# Mutations in a minibinder against a bacterial 4Fe-4S ferredoxin

The target is a bacterial 4Fe-4S ferredoxin: MSKITIFRQACKGVEDCGICIFVCPKQVLIGSDEMNEVGYLPPQVKDESLCTGCQNCMISCPDFSIVVEKDASKPAAERGEEDG

Starting binder: SPPLIEATIKNGILKLVLAKDLPEDKIELFIKKGAILAASAPGLINHVEIGIADGDDETIVESQDFSDLSPEERKKLADEMRDKYAKDILALQ

Co-folded model of the target and the binder:
Amino acid sequence: MSKITIFRQACKGVEDCGICIFVCPKQVLIGSDEMNEVGYLPPQVKDESLCTGCQNCMISCPDFSIVVEKDASKPAAERGEEDG
Amino acid sequence: SPPLIEATIKNGILKLVLAKDLPEDKIELFIKKGAILAASAPGLINHVEIGIADGDDETIVESQDFSDLSPEERKKLADEMRDKYAKDILALQ
Repeated sequence: MSKITIFRQACKGVEDCGICIFVCPKQVLIGSDEMNEVGYLPPQVKDESLCTGCQNCMISCPDFSIVVEKDASKPAAERGEEDG
Repeated sequence: SPPLIEATIKNGILKLVLAKDLPEDKIELFIKKGAILAASAPGLINHVEIGIADGDDETIVESQDFSDLSPEERKKLADEMRDKYAKDILALQ
């Protein structure tokens, strides 16, 4: 399962950009409801489970505000709920 | 298909491993982008490490630590890097 991290403060907003939303073949990303500290609306993750780890969003982002960790959860290490 | 970039974020370290078969200008682009991202993400990233993979071998080509910089100092550094590299980043994309 891939893990998506969005660095909200680095993004200049999907209203004028939106490349990450456009290039995602599984429509994993949508625009945020809240502005970042500089007044832009960055992307947010709609459904991380749809992500295939293709990295189009990460590679294409002009601000490199999205990091995709492909297969971040090892199958043998993820066995249900955790203590704590 | 195998990823062109492997990325991990762990213990405040952003690690990028770039595939050797990427063009040299793309490698330079991602080094610049990775450094800017790490500098601009206080509280999440304190160190960036970028390597190039060639089969089973990896060569570290960039390592920067931001732990000694305040959030204000990191923002200034990130803005300076963005300004300095803005034309290069746009031209390489």

All structures and effects described here come from computational prediction, with none measured in the lab.

## Methionine in place of Leu4, lysine in place of Thr8, valine in place of Ile9

Together, these binder mutations leave predicted affinity about the same. Met4 lacks leucine's backbone hydrogen bond to target Gln55, while Lys8 settles against target Glu69. Val9 still meets target Thr5, Phe7 and Val67, but its backbone hydrogen bond moves from target Glu69 to Lys3. The starting binder remains the template, the design each candidate is built on.

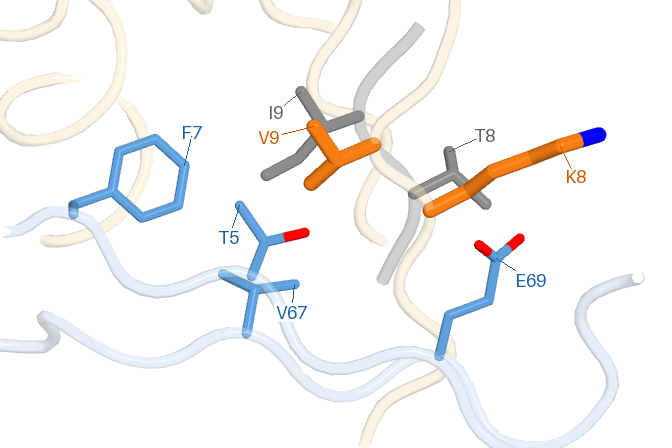
Val9 and Lys8 (orange) replace the binder's Ile9 and Thr8 (gray) beside target Thr5, Phe7, Val67 and Glu69 (blue). The close-ups each come from a single predicted structure, whose polar contacts are dashed; a bond that most other predictions lack is treated as absent in the text.

## Tyrosine in place of Leu16

Predicted binding is weaker with Tyr16, so the template keeps leucine. Leu16, on the binder's second strand, rests against target Phe64, whereas tyrosine only grazes it. Binder Lys33 also loses its hydrogen bond to the backbone of target Cys61. The larger ring may fit this spot poorly.

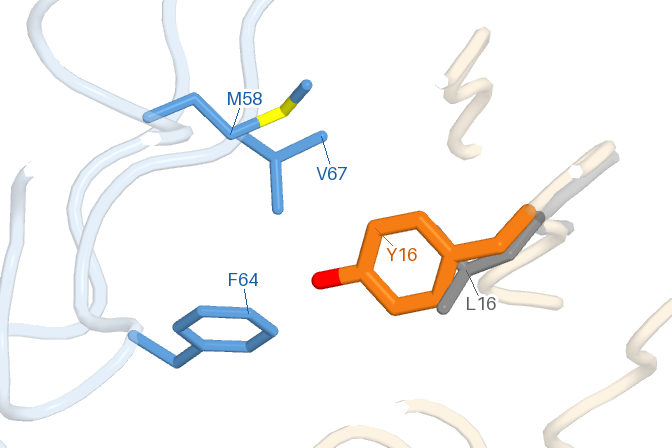
Tyrosine in place of Leu16 near target Met58, Phe64 and Val67, with the old binder overlaid on the new pose.

## Arginine in place of Ile9

Arg9 brings a large predicted loss and is dropped. From the first strand, isoleucine covers target Thr5, Phe7 and Val67; with arginine, the binder cannot be placed reliably. A long, charged side chain probably suits this mostly nonpolar patch badly.

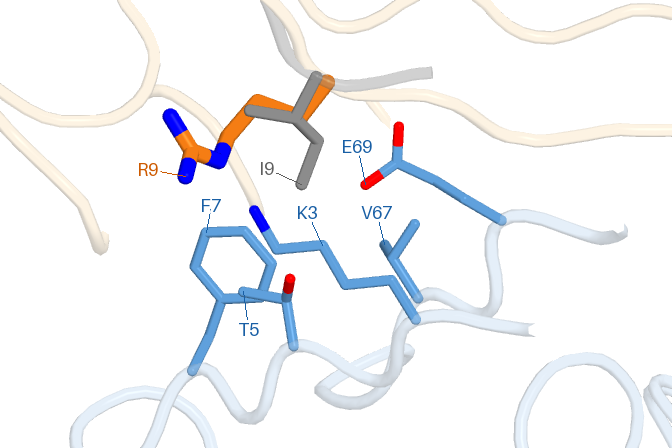
Arginine in place of Ile9, overlaid on the earlier pose near target Thr5, Phe7 and Val67.

## Valine in place of Ile9

With Val9 alone, predicted affinity falls sharply, and isoleucine stays. No dependable binding arrangement emerges, although valine is just one carbon smaller. The same mutation is tolerated alongside Met4 and Lys8, so one or both may compensate for it.

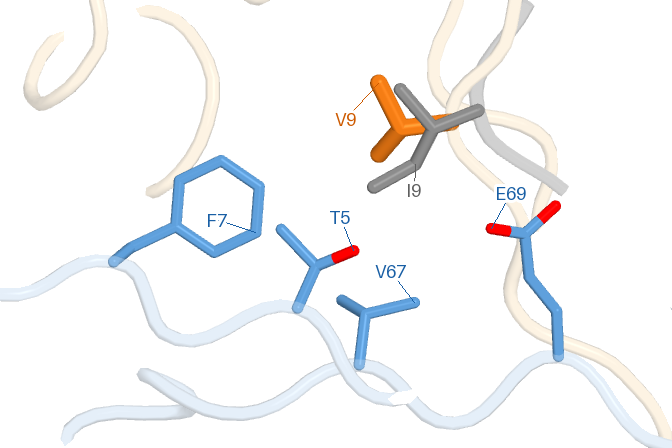
Valine in place of Ile9, overlaid on the earlier pose near target Thr5, Phe7, Val67 and Glu69.

## Alanine in place of Gly34, glutamine in place of Leu37

This pair is predicted to weaken binding and is not kept. In the template's first helix, Gly34 skims target Phe64, and Leu37 lies against target Phe7 and Phe64. The candidate's placement is too uncertain to show new contacts, and neither mutation can be blamed alone.

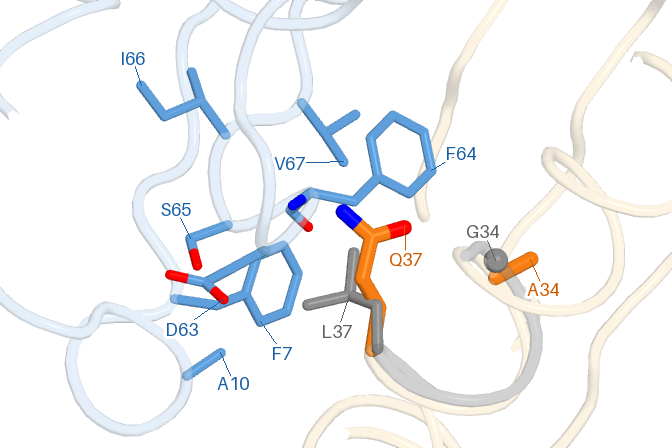
Ala34 and Gln37 replace Gly34 and Leu37, overlaid on the earlier pose near target Phe7, Asp63 and Phe64.

## Lysine in place of Thr8, asparagine in place of Leu37

Predicted affinity rises greatly with Lys8 and Asn37, and this candidate becomes the template. Leu37 offers only nonpolar contact, while Asn37 stays against target Phe7 and hydrogen-bonds to the backbone of target Asp63 and Phe64. A short amide is well suited to pairing with exposed loop backbone. Lys8, like threonine, hardly reaches target Glu69.

Elsewhere, binder Lys26 gains a hydrogen bond to the backbone of target Ile59, and binder Lys33 loses its bond to target Cys61. The contacts suggest Asn37 matters, but its effect is not separated from that of Lys8.

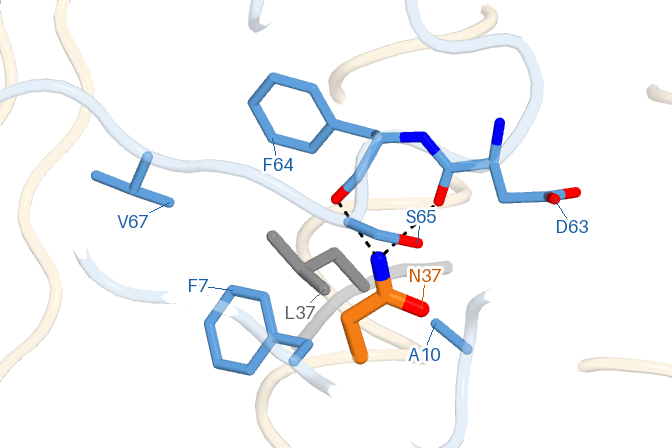
Asparagine in place of Leu37, with target Phe7, Asp63 and Phe64.

## Methionine in place of Phe30

Met30 is predicted to be very damaging, so the template is unchanged. Phe30 projects from the first helix onto target Ile59 and Phe64, and its replacement leaves no trustworthy model of the complex. A flexible chain apparently cannot stand in for the broad, rigid ring.

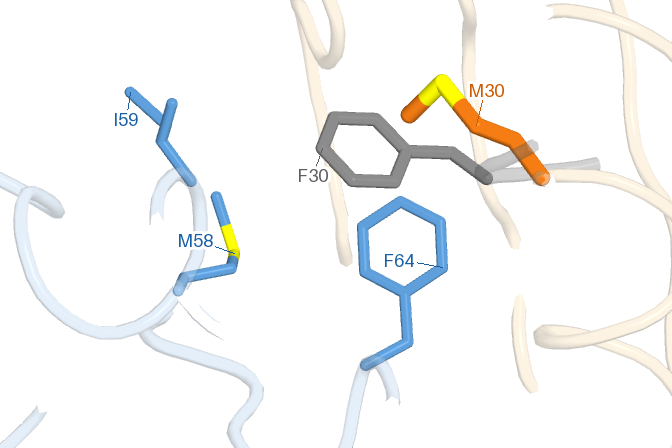
Methionine in place of Phe30, with target Met58, Ile59 and Phe64.

## Alanine in place of Pro3

Predicted binding is much weaker with Ala3, which is discarded. The binder's position becomes uncertain, yet Pro3 only brushes target Gln55, so contacts do not explain the loss. Proline's rigidity may help shape the binder's opening loop.

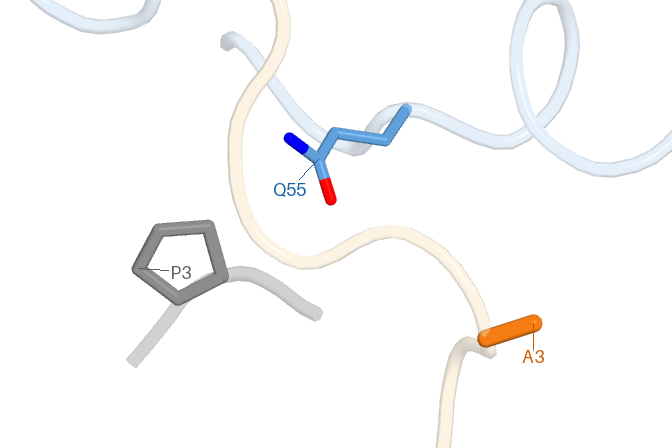
Alanine in place of Pro3, overlaid on the earlier pose near target Gln55.

## Threonine in place of Lys8 and Leu14, asparagine in place of Lys33

These mutations give a large predicted loss, and none is kept. In the template, Leu14 contacts target Phe7 and Val67, Lys33 forms a salt bridge with target Asp63, and Lys8 grazes target Glu69. The candidate has no reliable placement. Lost nonpolar surface, lost charge pairing or the reversal at position 8 could each contribute.

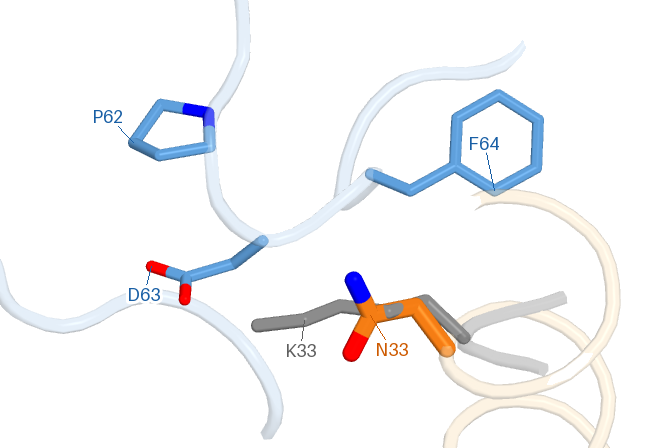
Asparagine in place of Lys33, overlaid on the earlier pose near target Pro62, Asp63 and Phe64.

## Tryptophan in place of Asn37

Predicted affinity falls steeply with Trp37, so asparagine stays. The hydrogen bonds to the backbone of target Asp63 and Phe64 give way to packing against target Met58, Phe64 and Val67. The binder shifts, and its Ile5 lets go of target Gln55 and Met58. The bulky ring seems to force an arrangement that costs more than it adds.

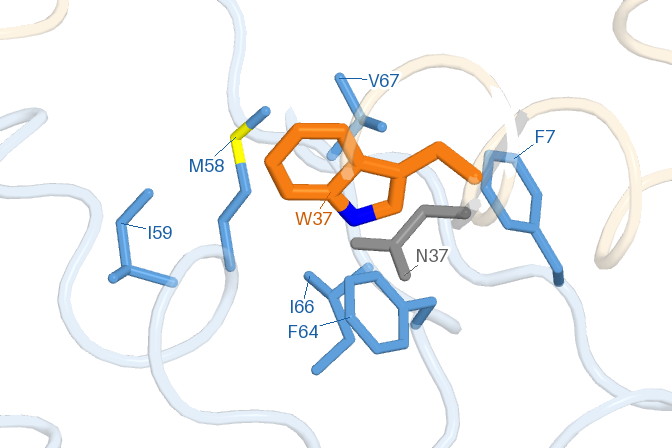
Tryptophan in place of Asn37 near target Met58, Phe64 and Val67, with the old binder overlaid on the new pose.

## Phenylalanine in place of Leu4, serine in place of Glu49

The pair is predicted to be tolerated, without a gain that would change the template. Phe4 leans on target Ile59 just as leucine does. Position 49, on the binder's third strand, makes no lasting target contact with either side chain.

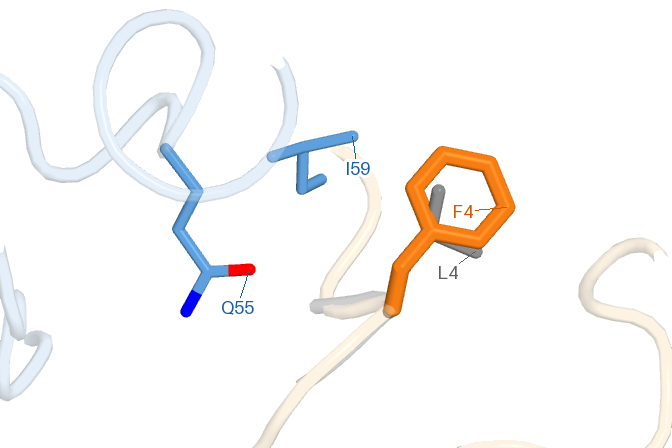
Phenylalanine in place of Leu4, with target Gln55 and Ile59.

## Methionine in place of Gly34

Met34 is predicted to strengthen binding and joins the template. Where glycine scarcely meets target Phe64, methionine reaches target Phe7, Phe64 and Val67, probably filling vacant space among these nonpolar groups. Binder Lys26 and Leu29 also gain contact with target Phe64, and binder Phe30 with target Met58, although binder Leu16 leaves target Phe64.

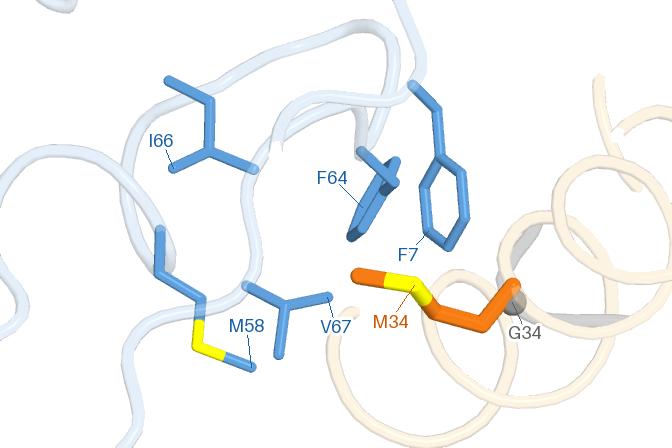
Methionine in place of Gly34, with target Phe7, Phe64 and Val67.

## Valine in place of Ala7, methionine in place of Leu29

The result is a predicted loss, and the template stands. Val7 presses on target Met58, Val67, Val68 and Glu69, which alanine only skims, while Met29 keeps leucine's contact with target Phe64. However, binder Lys26 and Met34 both lose that ring. Extra bulk on the strand may disturb the helix's packing, though either mutation could be responsible.

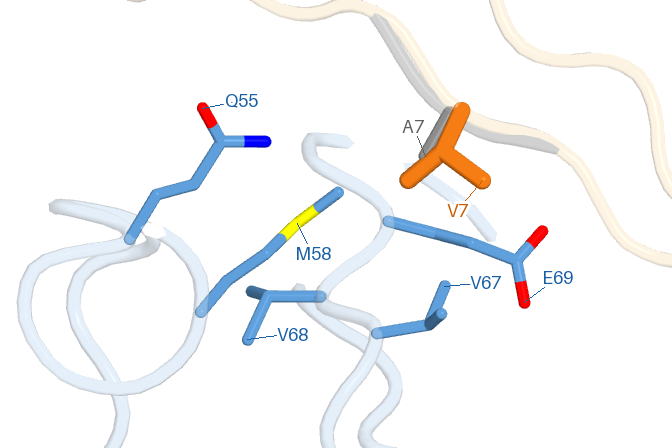
Valine in place of Ala7, with target Met58, Val67, Val68 and Glu69.

## Alanine in place of Met34

Ala34 makes predicted binding far weaker, so methionine is retained. A methyl group presumably cannot span target Phe7, Phe64 and Val67 as methionine does. That is only a partial explanation, since the binder can be placed reliably with the even smaller glycine, but not with alanine.

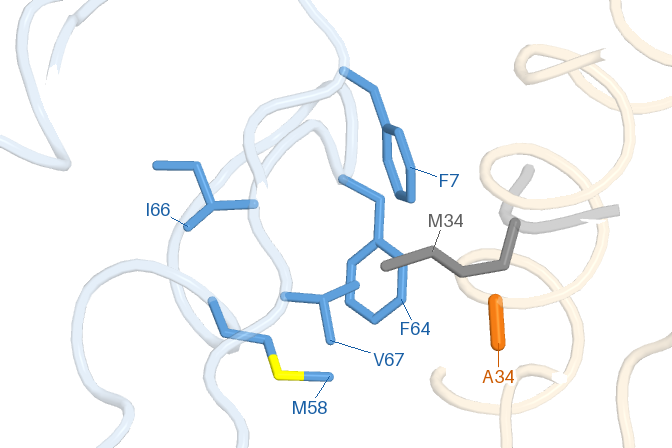
Alanine in place of Met34, with target Phe7, Phe64 and Val67.

## Valine in place of Ile9, on the Met34 template

This time Val9 leaves predicted affinity essentially level, and the template keeps isoleucine. Valine holds on to target Thr5, gives up packing against target Val67 and Glu69, and moves its backbone hydrogen bond to target Lys3. Binder Lys8 takes up contact with target Glu69. It does so in both candidates that tolerate valine, which suggests a compensating role.

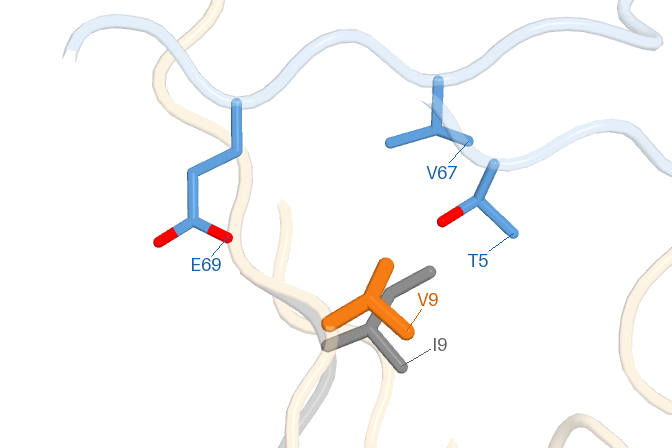
Valine in place of Ile9, with target Thr5, Val67 and Glu69.

## Glutamine in place of Leu4, glycine in place of Ala41

This combination is predicted to be strongly damaging and is set aside. Leu4 grazes target Gln55, whereas Gln4 lies against target Ile59. Gly41 loses alanine's contact with target Phe7, and binder Lys26 leaves target Phe64. The missing methyl and a looser loop are plausible causes, but Gly41 is not tested alone.

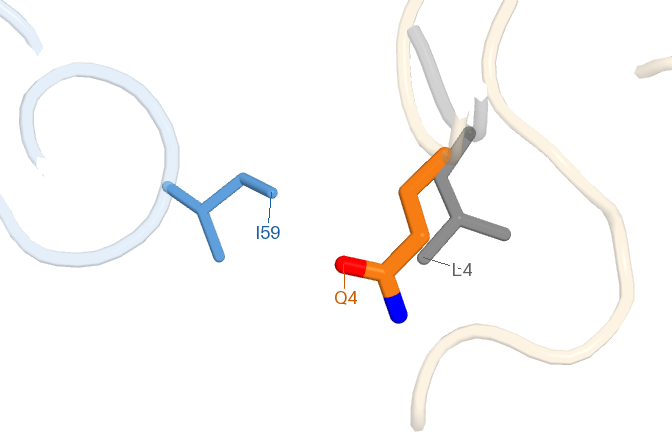
Glutamine in place of Leu4, with target Ile59.

## Glutamine in place of Lys33, proline in place of Asn37, isoleucine in place of Ala41

Predicted affinity falls a long way, and the candidate is dropped. Gln33 touches target Asp63 and Phe64, and Pro37 and Ile41 still reach target Phe7. Gone, however, are the hydrogen bonds from Lys33 and Asn37 to the target backbone at Pro62 through Phe64. The binder shifts, and its Met34 loses target Phe64 and Val67. Proline cannot donate a hydrogen bond and may distort the helix, though its share of the loss is unknown.

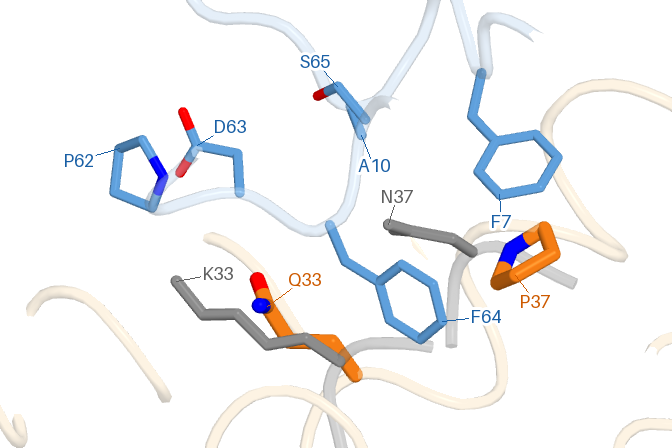
Gln33 and Pro37 replace Lys33 and Asn37 beside target Phe7, Pro62, Asp63 and Phe64.

## Asparagine in place of Ser1, valine in place of Leu4, methionine in place of Leu14

Together these bring a predicted gain, making this candidate the template. Val4 nestles against target Gln55 and Met58, where leucine only brushes the former. Position 14 trades target Val67 for Phe7, and position 1 still has no steady contact. Binder Pro3 gains target Ile59 and binder Ala7 gains target Met58, while binder Ile5 releases target Gln55 and Met58. The opening loop may sit more snugly, but no single mutation can be credited.

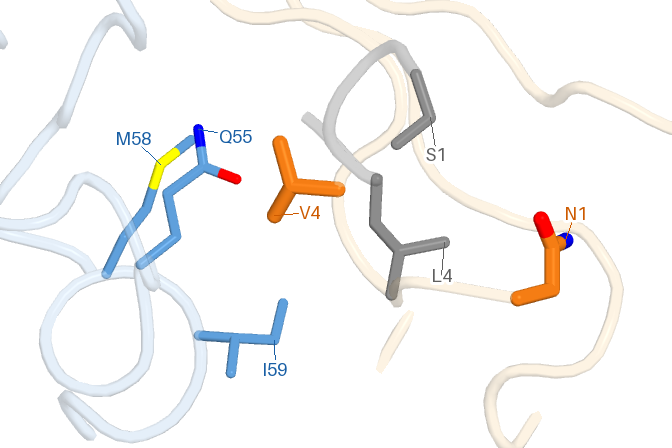
Val4 and Asn1 replace Leu4 and Ser1, shown with target Gln55, Met58 and Ile59.

## Serine in place of Ala7, asparagine in place of Gly43

Predicted binding is about unchanged, and neither mutation is carried forward. Ser7 exchanges alanine's contact with target Met58 for a hydrogen bond to the backbone of target Val68. Loop position 43 stays out of steady contact. Binder Val4 gains a backbone hydrogen bond to target Gln55, while binder Phe30 loses target Met58, so polar gains may offset nonpolar losses.

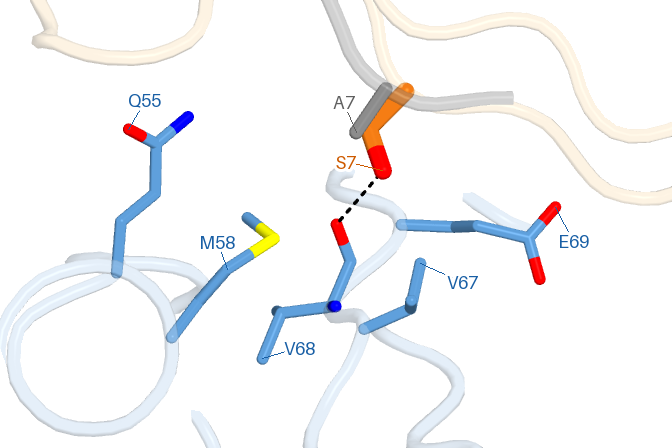
Serine in place of Ala7, with target Gln55, Met58 and Val68.

## The resulting design and what this target wants

The best design overall is: NPPVIEAKIKNGIMKLVLAKDLPEDKIELFIKKMAINAASAPGLINHVEIGIADGDDETIVESQDFSDLSPEERKKLADEMRDKYAKDILALQ

It carries Asn1, Val4, Lys8, Met14, Met34 and Asn37. Its predicted binding is much stronger than the starting binder's, and its interface is modelled with confidence.

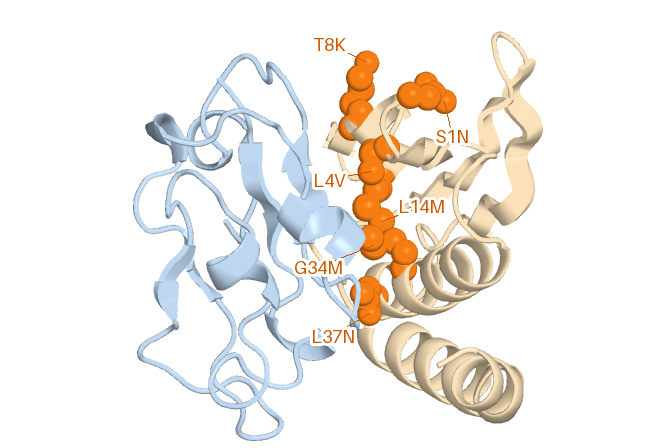
The whole final complex, with the target pale blue, the binder pale orange and side chains that differ from the start as orange spheres.

The predictions favor nonpolar cover for target Phe7, Met58, Ile59, Phe64 and Val67. On the binder's helix, that means an aromatic ring at position 30 and a long, flexible side chain at 34. On the first strand, isoleucine at 9 is the dependable choice, as valine is tolerated only in some backgrounds. Binder Met14, Ala41, Leu44 and Ile45 gather around target Phe7.

They also favor polar side chains that reach the target's backbone: binder Asn37 to target Asp63 and Phe64, binder Lys33 to target Pro62, and binder Lys26 to target Ile59. Near the binder's N-terminus, proline at 3 and a small residue at 7 appear preferable, while position 4 accepts several nonpolar side chains.

The single mutations that the predictions argue against are alanine at 3 or 34, arginine at 9, tyrosine at 16, methionine at 30 and tryptophan at 37. Binder Val7, Thr14, Pro37 and Gly41 also deserve caution, though their predicted losses come only in combination with other mutations.